Shaping a minibinder against a freshwater metagenome protein

The starting design is a 74-residue minibinder that lays its first strand and first helix against an unannotated protein from a freshwater metagenome, possibly a single domain of it. All structures and outcomes here are computed predictions, and real binding may differ.

Target: MGTPRKCPDCGTKLVPIVFGMPGPELFDQARQGNVILGGCCIMPINPTRGCTQCGWEYMPPPTDEFEEQYLRELLSRDE

Starting design: GGVVDFAIVPSDSPIAHQKIRRYLRRVLNKNPDLTVEELVKIAEDKVKKYGGKYEFLFMDKDGNIYTYEIEVEN

In silico complex, binder last:
């Protein structure tokens, strides 16, 4: 199963999440709704596409126990 | 006008970074008319749960970019 093209919650086309320090051109793409800003923090697992309408983001499947534990921690609720 | 998107720049804690990012994205999507000032306050409250130093870049509907540094000892 490849990366989904549409948001499973609302059906809107997903856009790329672009990581790094955003410059003027990247901000303009985000303003136009063509990308979502990922920020500068690269993780073992990162979201790669997202929905500009509802905020759903695609997380790639983990490939080993370390990535599984990381994803579990990321998705856990705060105390 | 309201905030359209934001980015969090490098900080001390990658997992806290992503938890904060995920939370704020959900808040913004549910409340697209939040002002930068309102979103900054929400970000401050969330950062308090983790502590640390975070730099945020917010962009509003007019394309203005605002930089805020939030630091909380925890």
């Amino acid at each position: 199963m490849g990366t989904p093209r549409k948001c499973p919650d609302c059906g809107t086309k997903l856009v790329p999440i672009v990581f790094g320090m955003p410059g003027p051109e990247l901000f303009d793409q985000a303003r136009q709704g063509n990308v979502i800003l990922g920020g500068c923090c690269i993780m073992p697992i990162n979201p790669t596409r997202g929905c500009t309408q509802c905020g759903w983001e695609y997380m790639p499947p983990p490939t080993d126990e370390f990535e599984e534990q990381y994803l579990r921690e990321l998705l856990s609720r705060d105390e | 006008g309201g905030v359209v998107d934001f980015a969090i720049v490098p900080s001390d804690s990658p997992i806290a970074h992503q938890k904060i990012r995920r939370y704020l994205r959900r808040v913004l999507n549910k409340n697209p008319d939040l002002t930068v000032e309102e979103l900054v306050k929400i970000a401050e409250d969330k950062v308090k749960k983790y502590g640390g130093k975070y730099e945020f870049l917010f962009m509003d509907k007019d394309g203005n970019i605002y930089t805020y540094e939030i630091e909380v000892e925890n």

In the binder's first strand, Ile8 pairs backbone to backbone with target Cys40. The binder's sheet covers a hydrophobic patch of target Pro22, Phe27 and Leu37. Its first helix runs past target Gly38, Cys41 and Met43 and meets the target helix bearing Tyr70, Glu73 and Leu74. Basic binder residues face target Glu57 and Asp78. Each round mutates the parent, the best design so far.

Round 1 combines p.Ala7Leu in the first strand with p.Lys61Pro in a loop, and is predicted to bind worse. Leu7 keeps alanine's contacts with target Pro22 and Leu37 and adds Phe27 and Gly39. Pro61 loses lysine's backbone hydrogen bond to target Arg31, and binder Gln18 loses its bond to target Cys41. Either mutation could be responsible, and the parent stays.

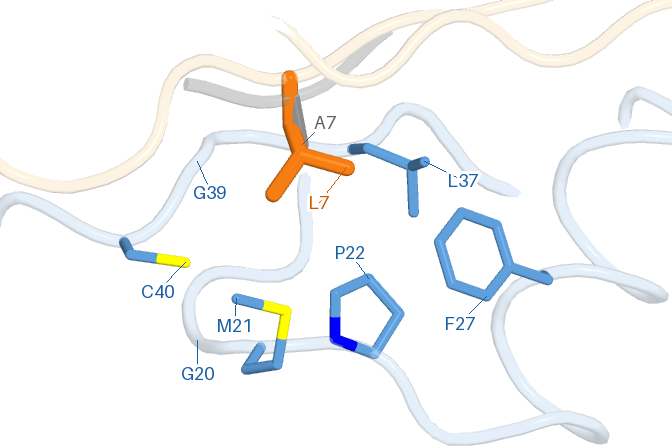
The p.Ala7Leu site near target Pro22, Phe27 and Leu37, with the old side chain gray, the new one orange and target residues blue. Here and below, any dashes link polar atoms that lie close in one sampled model; the discussion ignores those that don't recur across predictions.

Round 2 brings p.Val9Trp and p.Arg21Met, and predicted binding is worse. On the strand, Trp9 touches the same target residues as valine, Met21 and Cys40. On the helix, Arg21 had hydrogen bonds to the backbone of target Leu37 and Gly38 and a salt bridge to Glu57. Methionine can supply neither kind of interaction and only grazes Gly38, a plausible cost.

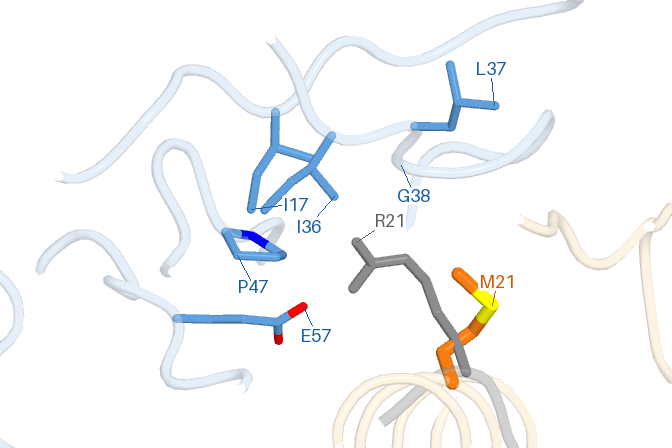
The p.Arg21Met site with target Leu37, Gly38 and Glu57.

In round 3, p.Ile15Val and p.His17Ala give a design predicted to bind better. Both shrink side chains on the first helix. Val15 still rests against target Tyr70 and Glu73 but no longer reaches Leu74, while Ala17 keeps histidine's contact with target Cys41. Smaller residues may let the helix settle more comfortably, though the credit cannot be divided. This becomes the parent.

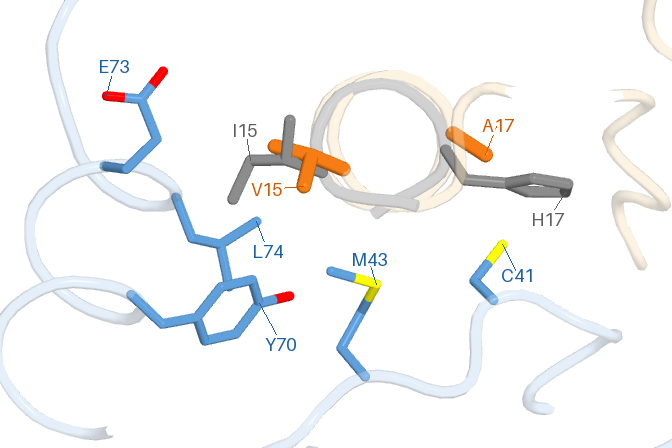
The p.Ile15Val and p.His17Ala sites with target Cys41, Tyr70, Glu73 and Leu74.

Round 4 pairs p.Pro10Leu with p.Lys49Met and is predicted to bind better. Pro10 sat against target Cys40, whereas Leu10 only brushes Cys41. In the second helix, Met49 lies against target Asp78 as lysine did. Nearby, binder Val4 gains target Arg31 and binder Asp5 gains target Phe27, but other contacts disappear, so the reason is unclear. Both mutations carry forward.

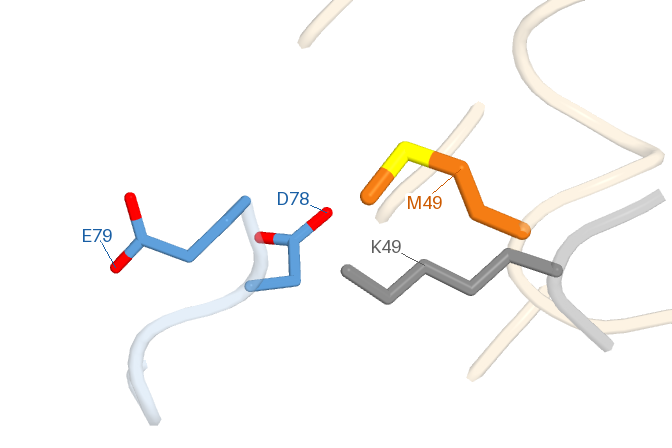
The p.Lys49Met site beside target Asp78 and Glu79.

With p.Val4Tyr and p.Val9Met, round 5 is predicted to bind much worse. Val4 simply touched target Arg31, while Tyr4 hydrogen bonds to the backbone of target Ala30, Arg31 and Gly33. Met9 adds target Gly39 to valine's contacts. Yet binder Ala7, between them, loses target Pro22 and Leu37. The larger side chains may lift the strand off its hydrophobic patch.

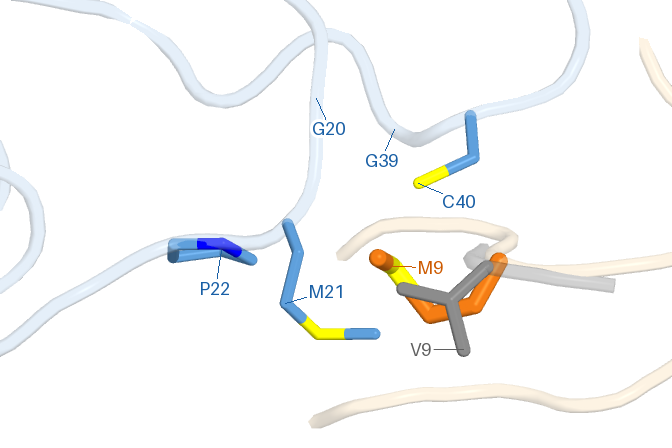
The p.Val9Met site with target Met21, Gly39 and Cys40.

Round 6 tests p.Asp5Val and p.Gln18His, and the pair is predicted to bind worse. Val5 keeps target Leu37 but gives up Phe27 and Ala30. Gln18 had hydrogen bonded to the backbone of target Gly38 and Cys41. His18 instead bonds to target Tyr70 and touches Pro47, Met59 and Leu74 as well as Met43. These new neighbours may be a poor trade for the backbone bonds.

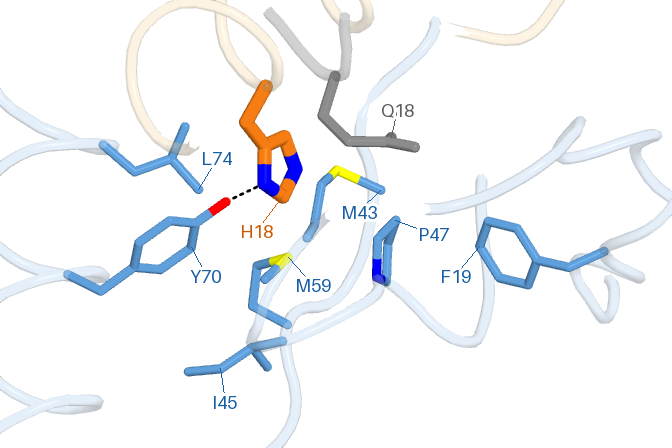
The p.Gln18His site with target Met43, Pro47, Tyr70 and Leu74.

Round 7 introduces p.Ala7Trp and p.Arg21Tyr, and predicted binding is much worse. The complex has no reliable predicted arrangement, so the new contacts cannot be described. In the parent, Ala7 fits against target Pro22 and Leu37, and Arg21 pairs with target Glu57. Crowding and the lost charge are both possible causes.

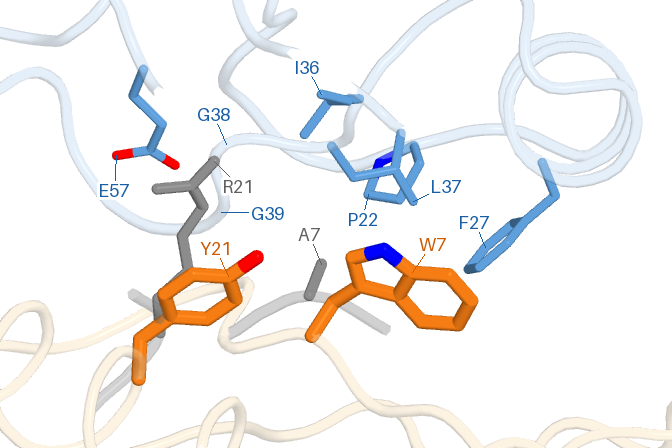
The p.Arg21Tyr and p.Ala7Trp sites with target Pro22, Leu37, Gly38 and Glu57.

Round 8 makes p.Gln18Leu alone and is predicted to bind worse. Leucine touches target Cys41, Met43 and Leu74, but its side chain cannot form glutamine's hydrogen bonds to the Gly38 and Cys41 backbone. Histidine lost those bonds too, which suggests that this position needs a polar group placed to meet the target's loop.

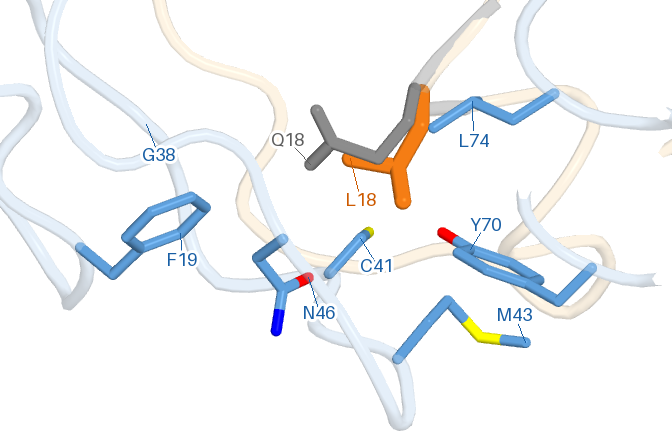
The p.Gln18Leu site with target Gly38, Cys41, Met43 and Leu74.

In round 9, p.Val15Ala with p.Arg21Gln is predicted to bind worse. In this parent Val15 touches target Met43, Tyr70 and Glu73, and alanine retains only Met43. Gln21 hydrogen bonds to the backbone of target Leu37 and Gly38 but, being neutral, loses the salt bridge to Glu57. Thinner packing, the missing charge or both may matter.

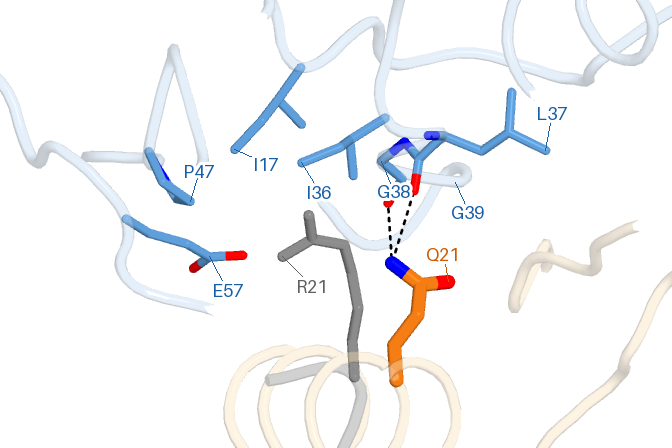
The p.Arg21Gln site with target Leu37, Gly38 and Glu57.

Round 10, p.Phe6Leu, is predicted to bind worse. Phe6 only skims target Phe27 and Leu37, and leucine skims just Leu37. Its strand neighbours shift, however: binder Val4 loses target Arg31, Asp5 loses target Phe27, and Ala7 loses target Pro22. The ring may help hold the strand in position.

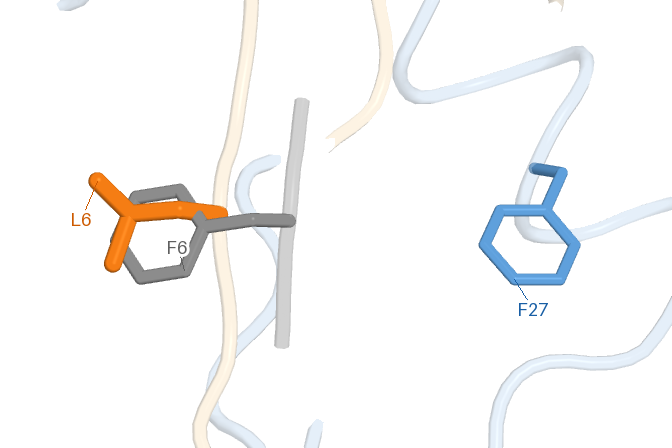
The p.Phe6Leu site near target Phe27.

Round 11 makes p.Asp5Asn, and predicted binding is better. Aspartate lay against target Phe27, Ala30 and Leu37. Asparagine stays against Phe27 and Leu37 and hydrogen bonds to the Ala30 backbone. A neutral amide of nearly the same shape probably suits this hydrophobic patch better than a charge, and it can donate a hydrogen bond. This is the new parent.

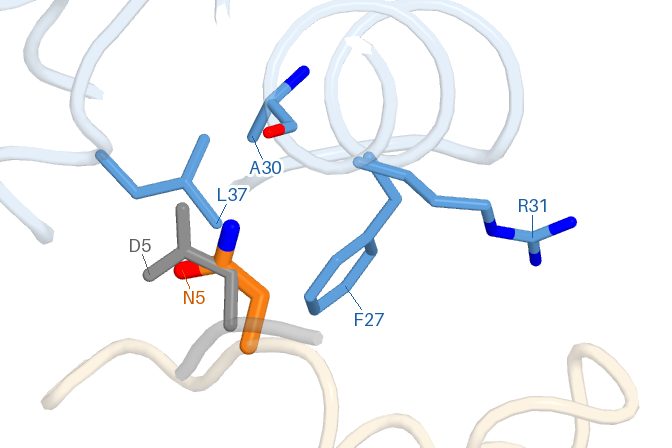
The p.Asp5Asn site with target Phe27, Ala30 and Leu37.

The mutations of round 12, p.Asn29Gly and p.Ile65Met, are predicted to make binding worse. Asn29, on the first helix, hydrogen bonds to the backbone of target Thr52 and Gln53, while glycine makes only glancing contact with that region. In the third strand, Met65 touches target Phe27 as isoleucine did. The lost bonds and glycine's tendency to loosen helices are plausible causes.

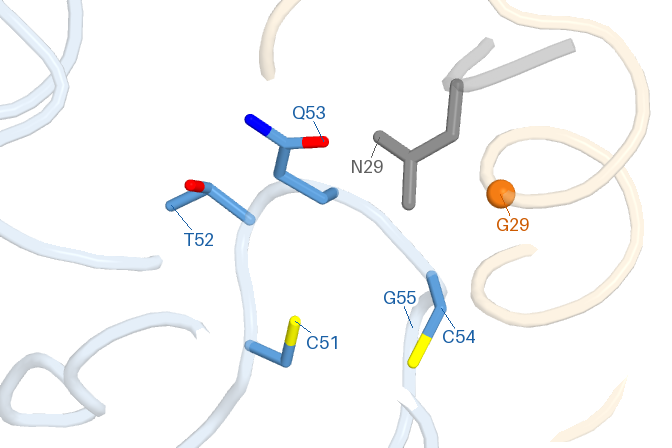
The p.Asn29Gly site with target Thr52, Gln53 and Cys54.

Round 13 combines p.Asn5Ser and p.Arg21Trp and is predicted to bind much worse. Serine loses asparagine's bond to target Ala30 and its contact with Phe27. Trp21 reaches target Ile17 and Pro47 and bonds to the Leu37 backbone, but gives up the Glu57 salt bridge. Binder Gln18 also loses its bonds to target Gly38 and Cys41, perhaps displaced by the large ring.

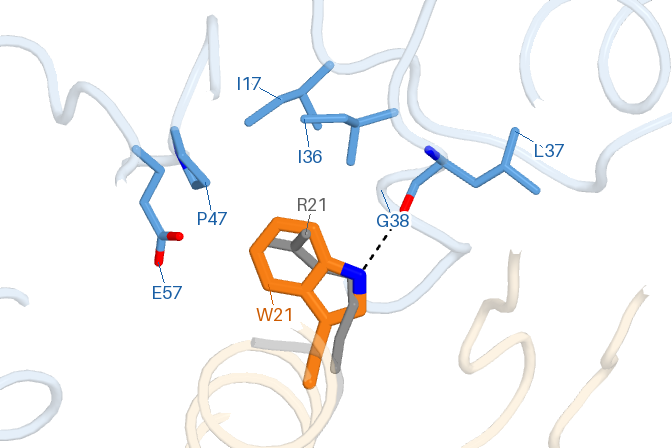
The p.Arg21Trp site with target Ile17, Leu37, Pro47 and Glu57.

For round 14, p.Asp60Arg, predicted binding is much worse. Neither side chain at this second-strand position makes lasting contact with the target, and elsewhere binder Arg22 merely stops resting against target Glu57. The contacts do not explain so large an effect.

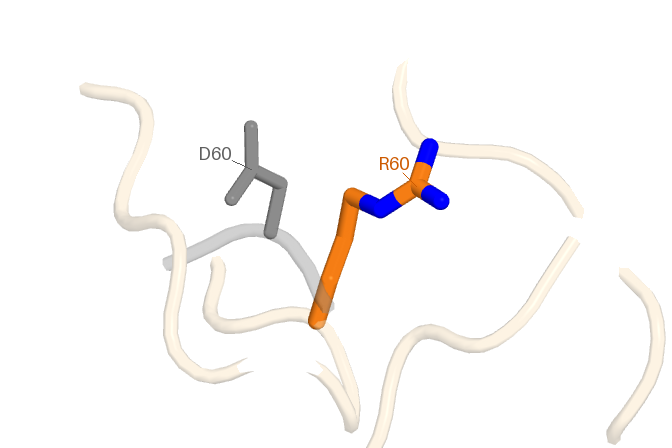
The p.Asp60Arg site, with no target residue close enough to be drawn.

Round 15 tries p.Val15Trp, which is predicted to bind much worse. Tryptophan keeps target Tyr70 and Glu73 and gains Leu74, but loses valine's contact with Met43. Since this is the only mutation, the result suggests that the space between the helices suits a compact side chain.

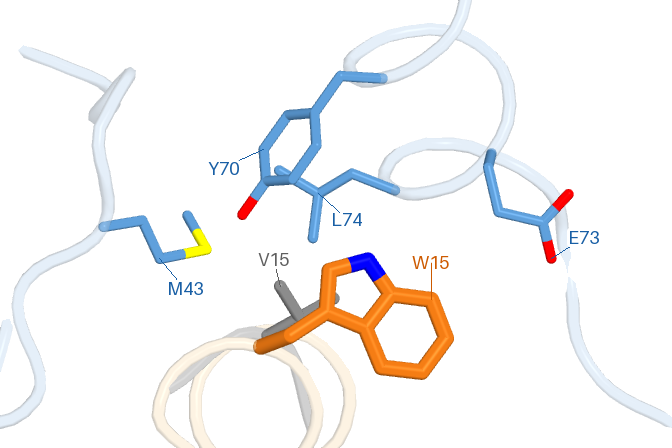
The p.Val15Trp site with target Met43, Tyr70, Glu73 and Leu74.

In round 16, p.Ser11Ala and p.Val15Met are together predicted to bind much worse. Binder position 11 hardly meets target Cys41 before or after. Met15, like tryptophan, exchanges target Met43 for Leu74, and binder Gln18 loses its bond to target Gly38. Extra length at position 15 is the likelier cause, though it is not isolated.

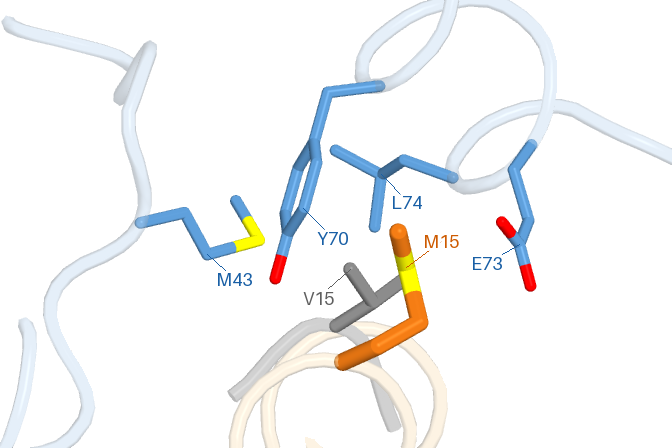
The p.Val15Met site with target Met43, Tyr70, Glu73 and Leu74.

Round 17 restores two starting residues through p.Leu10Pro and p.Val15Ile, and predicted binding is much worse. Pro10 sits more closely against target Cys41 than leucine did. Ile15 again swaps target Met43 for Leu74. Even one added carbon may be too much there, although proline could share the cost.

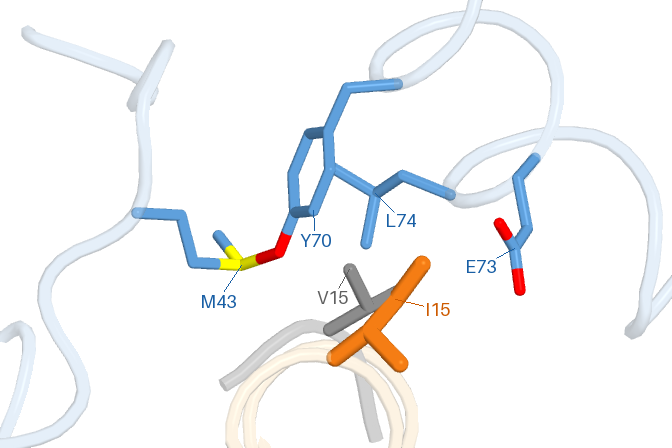
The p.Val15Ile site with target Met43, Tyr70, Glu73 and Leu74.

Round 18 joins p.Ser11Tyr to p.Asp60Glu and is predicted to bind worse. Where serine hardly reached the target, Tyr11 lies against Cys40 and Cys41 and bonds to the Cys40 backbone. Glu60, like aspartate, has no stable target contact. Binder Asn5 loses target Phe27 and binder Ala7 loses target Pro22, so the local gain may come with a shifted strand.

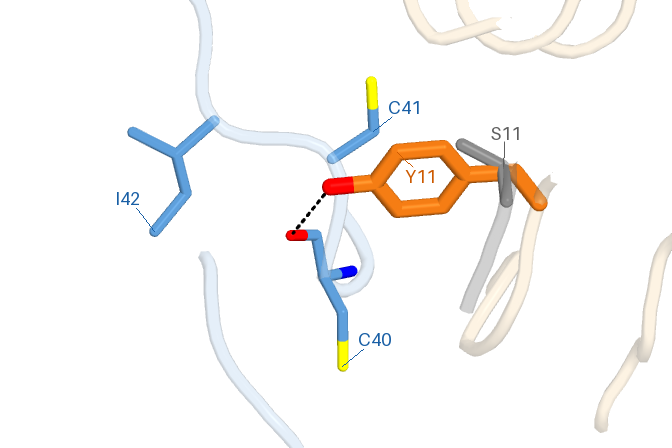
The p.Ser11Tyr site with target Cys40, Cys41 and Ile42.

The best design overall comes from round 11 and carries p.Asp5Asn, p.Pro10Leu, p.Ile15Val, p.His17Ala and p.Lys49Met. It is predicted to bind much better than the start, with a confidently modelled interface.

Final design: GGVVNFAIVLSDSPVAAQKIRRYLRRVLNKNPDLTVEELVKIAEDKVKMYGGKYEFLFMDKDGNIYTYEIEVEN

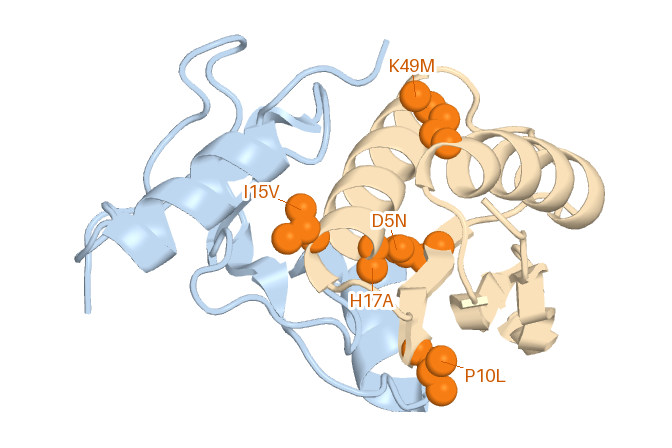
The final complex, with the target pale blue, the binder pale orange and side chains that differ from the start as orange spheres.

The predictions favor a binder whose first strand stays seated, with Ile8 paired to the target Cys40 backbone. They favor neutral asparagine at binder position 5, beside target Phe27 and Ala30, and phenylalanine at 6. Small residues at 4, 7 and 9 also appear preferable, though larger ones were tried only alongside other mutations. Binder Leu57, Met59 and Ile65 complete the hydrophobic cover over target Phe27.

On the first helix, the predictions favor valine at 15, between target Met43 and Tyr70, and glutamine at 18 to bond with the target's loop backbone. Arginine at 21 pairs with target Glu57, and every design replacing it fared worse, though each carried a second mutation. The best design also keeps binder Asn29 bonded to target Thr52 and Gln53, and binder Lys19, Lys46 and Tyr50 around target Asp78. The predictions argue against bulk at binder position 15, arginine at 60, and exchanging well-placed hydrogen bonds or salt bridges for a larger hydrophobic surface.